Client: The target is the Por secretion system C-terminal sorting domain-containing protein from Kryptobacter tengchongensis.

Target sequence: MTPVVTSIKDQKSEIFPKDFEINVYPNPFNSTTNINVFLPIDSFLKIEIYNLLGQKIHNLVDEKLTQGSHKFLFSPGAIASGVYILKVEVTSKDEKNLKLMRKIVLIK

Starting binder: SLVDETKRRLNGTFNFHAEVASPTLRRKLRRIRDDGLRLLRKNRGKSDSTLRRILASAQAKLATAWLPAYDAAQAAAGGSAANQ

The predicted pose of the binder on its target:
Amino acid sequence: MTPVVTSIKDQKSEIFPKDFEINVYPNPFNSTTNINVFLPIDSFLKIEIYNLLGQKIHNLVDEKLTQGSHKFLFSPGAIASGVYILKVEVTSKDEKNLKLMRKIVLIK
Amino acid sequence: SLVDETKRRLNGTFNFHAEVASPTLRRKLRRIRDDGLRLLRKNRGKSDSTLRRILASAQAKLATAWLPAYDAAQAAAGGSAANQ
């Protein structure tokens, strides 16, 4: 039996900053929406817009960003009202690929 | 060939929706894809418009399956409500 000295009670694992977050508002949107992203660490962020057939229609973000909050404006212009898919990929040296999709709805 | 192209496009739409799908949703998406592939094979040699219509129908079914299942799962978040 090897005693582990936890006498300090300060041995809880550190609580790290919040995990990756994404919020799209407004949704549905008429002409413009905000894509708000929180990066818990410096990361490469890719955000693309697809139609429901899986065809890419926009390349919105494709860059390395620092830890923290980032806001991107999406104004697709001359595309039809309908449902689209926001595909998000986040890569950092300490993270595996994070991949997710969000439904966004354009109502003109 | 057009049949090979439409099969490739159908698989592409399937792969896109399946990329983040749960195991349950993925099985449903696979059934829809397989049905579409079967129709494309059955109709090889038909006109371009016929094959493209079959492709479009299968792609729409994939998209429709993905959206309602995701929305329904979120709406039913009250799940194991009291196991009664």

Consultant: The complexes are computer models, and every binding outcome is predicted from them rather than measured.

Client: What does the binder substitution Leu67→Ile do?

Consultant: Leu67, in helix 3, rests against the target's Leu52 and Lys103. Predicted binding is essentially unchanged, so the starting design remains the incumbent, our best so far. Ile67 has no lasting contact, the pose shifts, and binder Glu19 leaves target Met101, all at no evident cost.

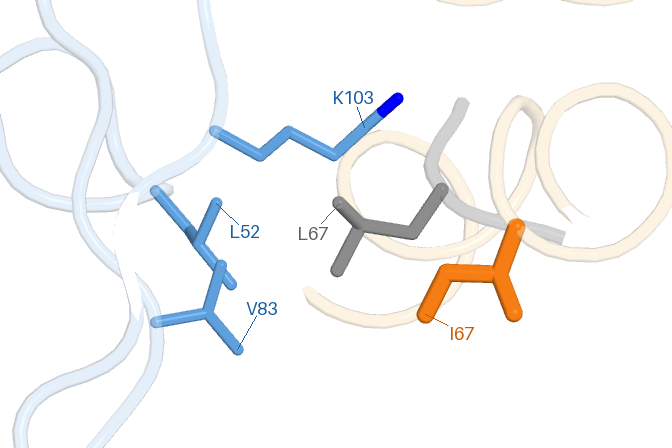
Leu67→Ile, with the old side chain gray, the new one orange, and target Leu52, Val83 and Lys103 blue. These views use one predicted model apiece and draw its polar contacts as dashes; a bond that most other predictions lack is treated as absent in the text.

Client: And His17→Phe with Ser80→Gly?

Consultant: His17, in helix 1, hydrogen-bonds to the backbone of target Leu52, while Ser80 sits in a loop without a regular partner. The pair is superior by the score and becomes the incumbent. Phe17 trades the hydrogen bond for packing against Leu52, and Gly80 stays free. A nonpolar ring may suit that leucine better, though this step alone cannot separate the substitutions.

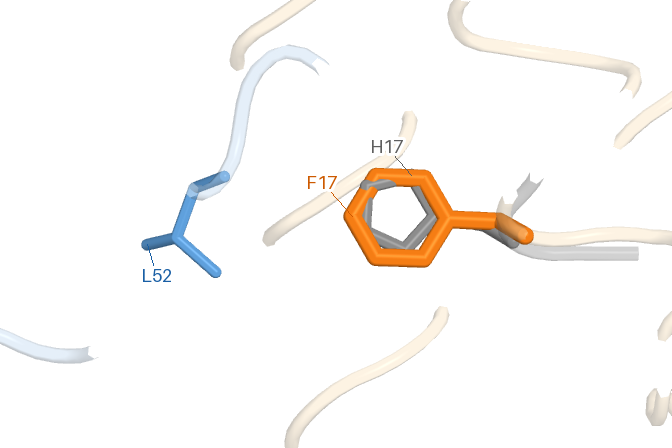
His17→Phe beside target Leu52.

Client: What about Thr13→Val?

Consultant: Thr13, in helix 1, lies against target Leu53 and hydrogen-bonds to its backbone. Predicted binding is reduced, so threonine stays. Valine is similar in shape and keeps the packing, which points to the lost hydroxyl and its bond as the cause.

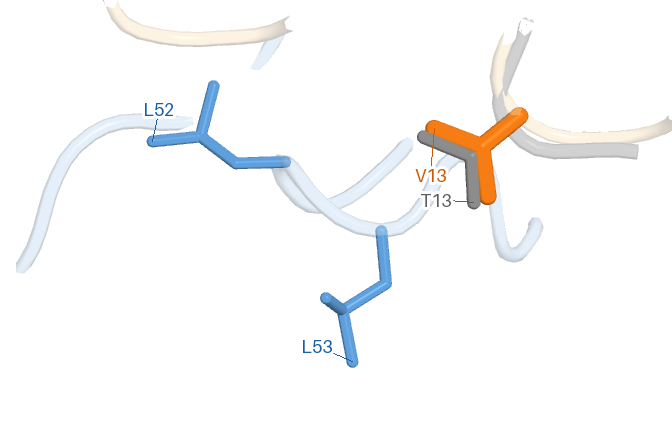
Thr13→Val with target Leu52 and Leu53.

Client: How does Phe16→His fare?

Consultant: Phe16 reaches from helix 1 to the target's Tyr50, Gly54, Ile85 and Met101. The variant is far inferior by the score and is dropped. It cannot be placed reliably on the target, probably because a smaller, polar ring suits this largely hydrophobic patch poorly.

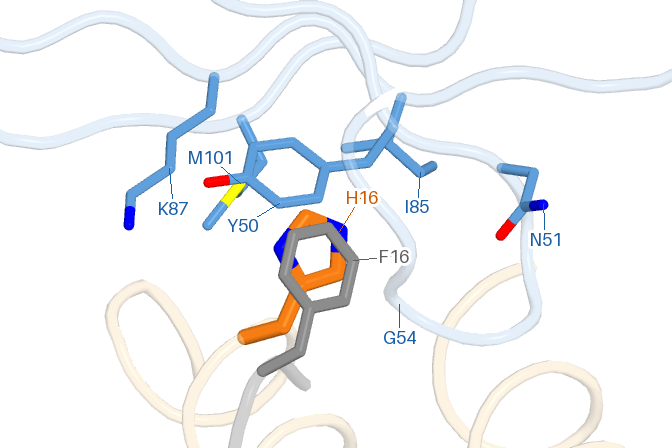
Phe16→His among target Tyr50, Asn51, Gly54, Ile85, Lys87 and Met101.

Client: Suppose Glu19→Ala comes with Asp71→Gln?

Consultant: Glu19, in helix 1, forms salt bridges with target Lys87 and Lys99 and leans on the latter, though the target's like-charged Glu89 is close. Asp71, in helix 3, pairs with target Lys103. Predicted binding is greatly reduced, and the incumbent stands. No trustworthy pose emerges. Losing the charges facing those lysines is the likely cause, but each substitution's share is unknown.

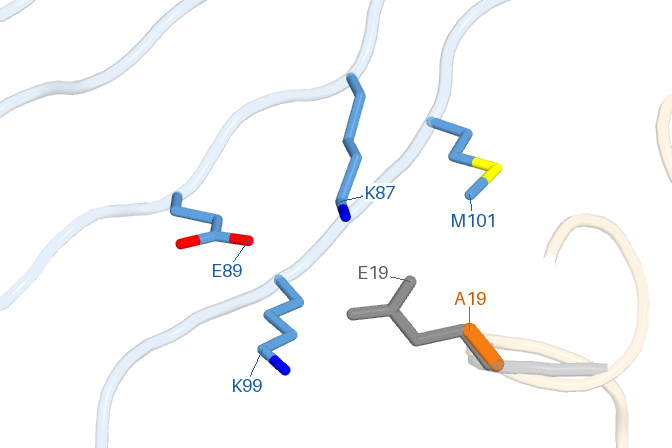
Glu19→Ala laid onto the earlier pose, with target Lys87, Glu89, Lys99 and Met101.

Client: What happens with Ala73→Glu?

Consultant: Ala73, in helix 3, has no stable contact with the target. Predicted binding is improved, and Glu73 joins the incumbent. It finds no partner either, so the contacts do not explain the gain.

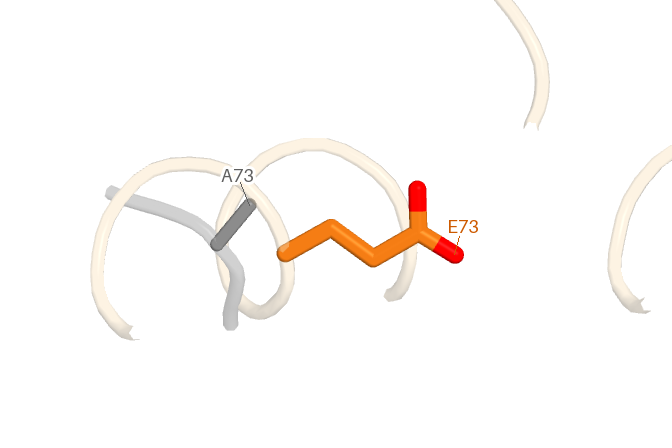
Ala73→Glu, with the old binder laid onto the new pose and no target residue close enough to draw.

Client: And Ala63→Gly plus Gln84→Glu?

Consultant: Ala63, in helix 3, sits against target Leu52; Gln84, at the binder's tail end, has no settled contact. This pair is far inferior by the score and is discarded. Its placement is uncertain. Glycine removes a packing methyl group and may loosen the helix, but the new tail charge could also contribute.

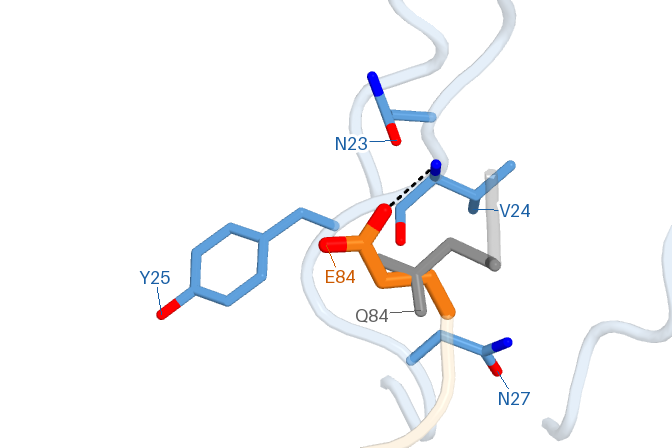
Gln84→Glu with target Asn23, Val24, Tyr25 and Asn27.

Client: What of Pro68→Asn with Gln74→Met?

Consultant: Both are in helix 3, where Pro68 has no regular target partner and Gln74 only grazes target Arg102. Predicted binding is greatly improved, and both are carried forward. Neither new residue holds the target, but the pose shifts: binder Tyr70 gives up its packing and backbone hydrogen bond with target Met101 and bonds to the backbone of target Lys103. Removing a proline may let the helix settle more favorably, although Met74 could share the credit.

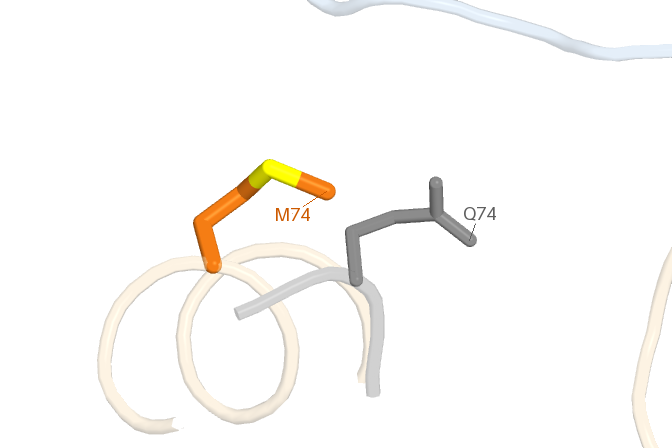
Gln74→Met, with the old binder laid onto the new pose and no target residue within drawing range.

Client: Do Thr6→Ser and Asn15→Asp matter?

Consultant: Neither of these helix 1 residues engages the target consistently. The variant is about level by the score, so the incumbent stays. The pose shifts, but the replacements are equally unengaged, which may be why they are tolerated.

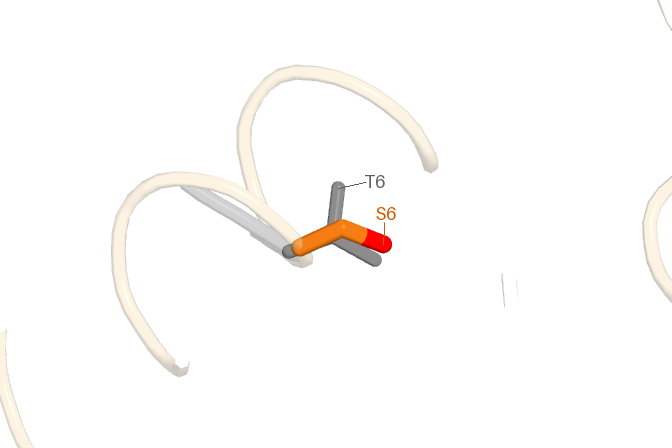
Thr6→Ser, with no target residue near enough to show.

Client: How about Phe17→Trp together with Leu67→Phe?

Consultant: Both old residues touch target Leu52, and Leu67 also meets target Lys103. Predicted binding is sharply reduced, and neither is adopted. In a shifted pose, both new residues keep those partners and reach target Ile85. Trp17 also hydrogen-bonds to the Leu52 backbone, and Phe67 adds target Val83. More contact need not mean a better fit: one or both larger rings may push the binder out of its preferred position.

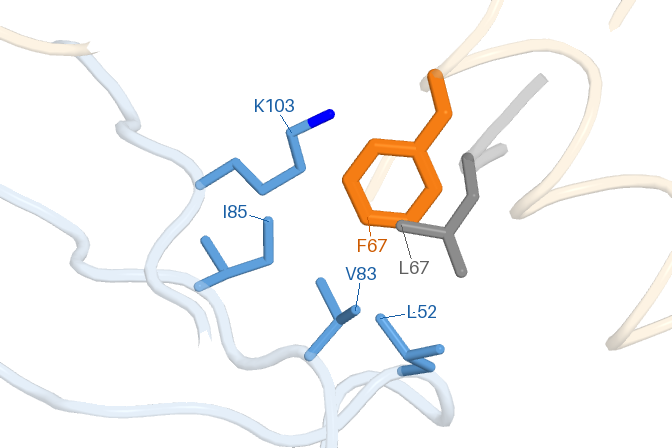
Leu67→Phe with target Leu52, Val83, Ile85 and Lys103.

Client: And Phe17→Tyr with Gly80→Ser?

Consultant: Phe17 rests on target Leu52, and Gly80 is free. Predicted binding is about unchanged, leaving the incumbent in place. The pose shifts, with Tyr17 touching target Leu52 and Ile85 and bonding to the Leu52 backbone, while Ser80 stays free. The cost of taking a hydroxyl out of water may offset that bond.

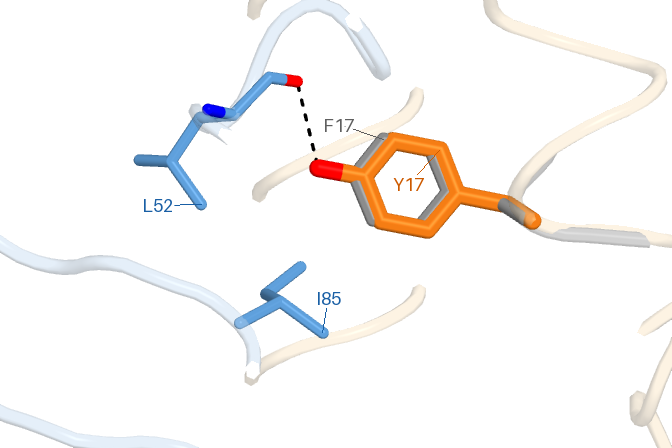
Phe17→Tyr near target Leu52 and Ile85, with the old binder laid onto the new pose.

Client: What does Glu19→Arg do?

Consultant: Glu19 makes the salt bridges to target Lys87 and Lys99. Arginine is inferior by the score, so glutamate stays. A positive charge now sits beside both lysines, presumably turning attraction into repulsion.

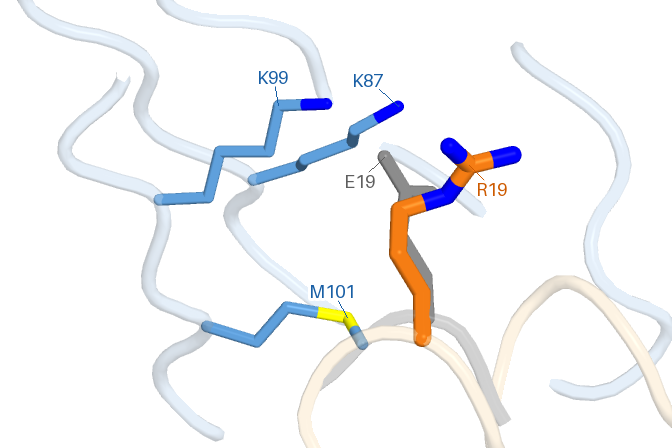
Glu19→Arg with target Lys87, Lys99 and Met101.

Client: What about Phe17→Tyr alone?

Consultant: This again replaces the ring lying on target Leu52. The result is roughly a tie by the score, and Phe17 remains. Tyr17 bonds to the Leu52 backbone in a shifted pose. Since tyrosine fares alike with serine or glycine at binder position 80, the earlier gain probably owes more to His17→Phe than to Ser80→Gly.

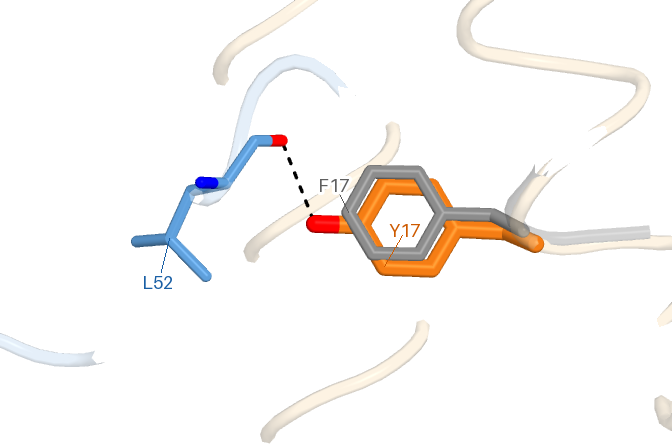
Phe17→Tyr beside target Leu52.

Client: And Gln84→Tyr?

Consultant: In the current incumbent, the tail's Gln84 lies against target Arg102. Predicted binding is effectively unchanged, so glutamine is kept. Tyr84 merely brushes target Asn23, suggesting that the tail's contact with Arg102 is dispensable.

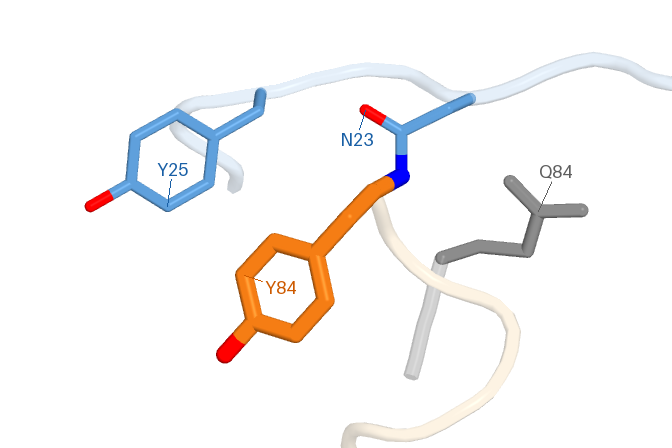
Gln84→Tyr near target Asn23 and Tyr25, with the old binder laid onto the new pose.

Client: How does Phe17→Leu compare?

Consultant: This step removes the aromatic ring next to target Leu52. The two designs are comparable by the score, and the incumbent holds. The pose shifts, and Leu17 makes only glancing contact with target Leu52 and Ile85, so a ring seems unnecessary here.

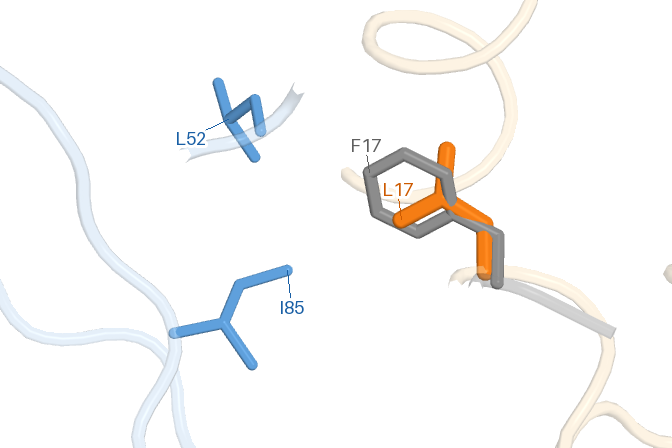
Phe17→Leu with target Leu52 and Ile85.

Client: What follows from Arg41→Glu with Gly80→Ser?

Consultant: Neither Arg41, in helix 2, nor Gly80 has a persistent target contact. Predicted binding stays about the same, and the pair is not kept. Although the pose shifts, neither replacement engages the target, so the reversed charge probably lies too far away to matter.

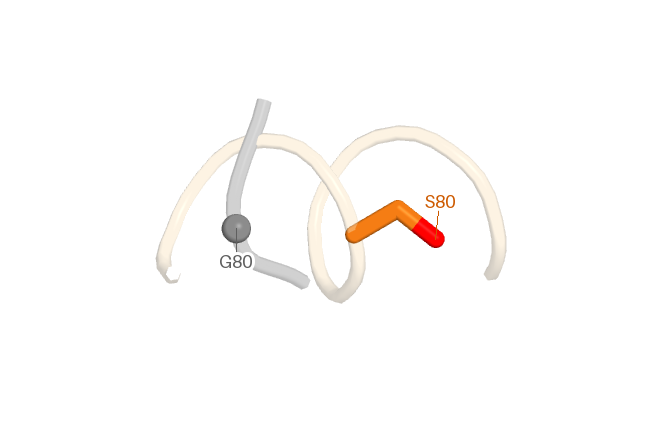
Gly80→Ser, with the old binder laid onto the new pose and no target residue close enough to appear.

Client: And Gln59→Met with Trp66→Leu?

Consultant: From helix 3, Gln59 meets target Leu53, and Trp66 covers target Ile85 and Met101. The variant is far inferior by the score and is set aside. It has no dependable pose. Leucine may be too small to replace tryptophan's broad surface, though Met59 could also be responsible.

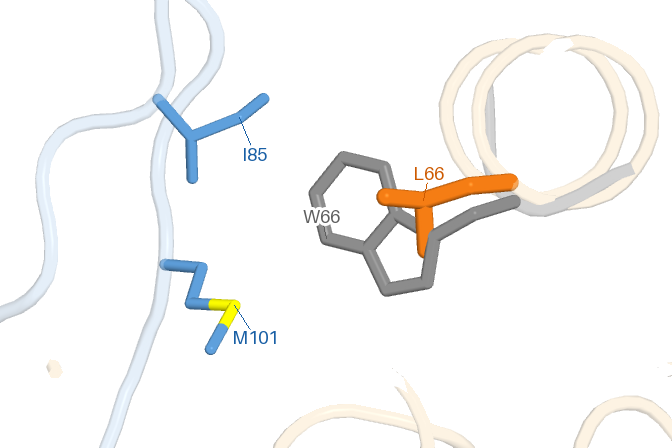
Trp66→Leu laid onto the earlier pose, with target Ile85 and Met101.

Client: Which design is best overall?

Consultant: The incumbent carrying His17→Phe, Pro68→Asn, Ala73→Glu, Gln74→Met and Ser80→Gly. It is far superior to the start by the score, and its interface is predicted with confidence.

Final sequence: SLVDETKRRLNGTFNFFAEVASPTLRRKLRRIRDDGLRLLRKNRGKSDSTLRRILASAQAKLATAWLNAYDAEMAAAGGGAANQ

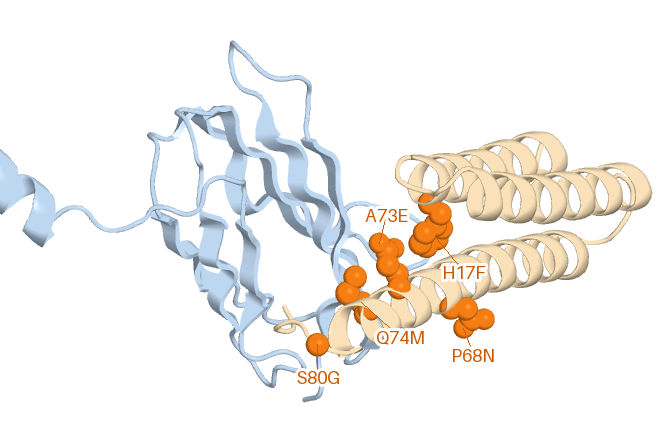
The whole final complex, with the target pale blue, the binder pale orange and the side chains that differ from the start as orange spheres.

Client: So what does this target want from a binder?

Consultant: The predictions favor hydrophobic cover over the target's strand residues Ile85 and Met101, supplied by binder Phe16 and Trp66, with Val20 alongside. At the target's Leu52 and Leu53 loop, they favor a hydrogen-bonding threonine at binder position 13, with packing from Phe17, Gln59, Ala63 and Leu67. Position 17 also accepts tyrosine or leucine, and 67 accepts isoleucine.

They also favor acids facing the target's lysines: binder Glu19 for Lys87 and Lys99, and Asp71 for Lys103, whose backbone bonds to binder Tyr70. Off the interface, helix 3 does better with Glu73, and with Asn68 and Met74 together.

The clearest things to avoid in the binder are losing the hydroxyl at 13, histidine at 16 and a positive charge at 19. Paired substitutions also argue against enlarging both 17 and 67, neutralizing both 19 and 71, Gly63 with Glu84, and Met59 with Leu66, without showing which partner is responsible.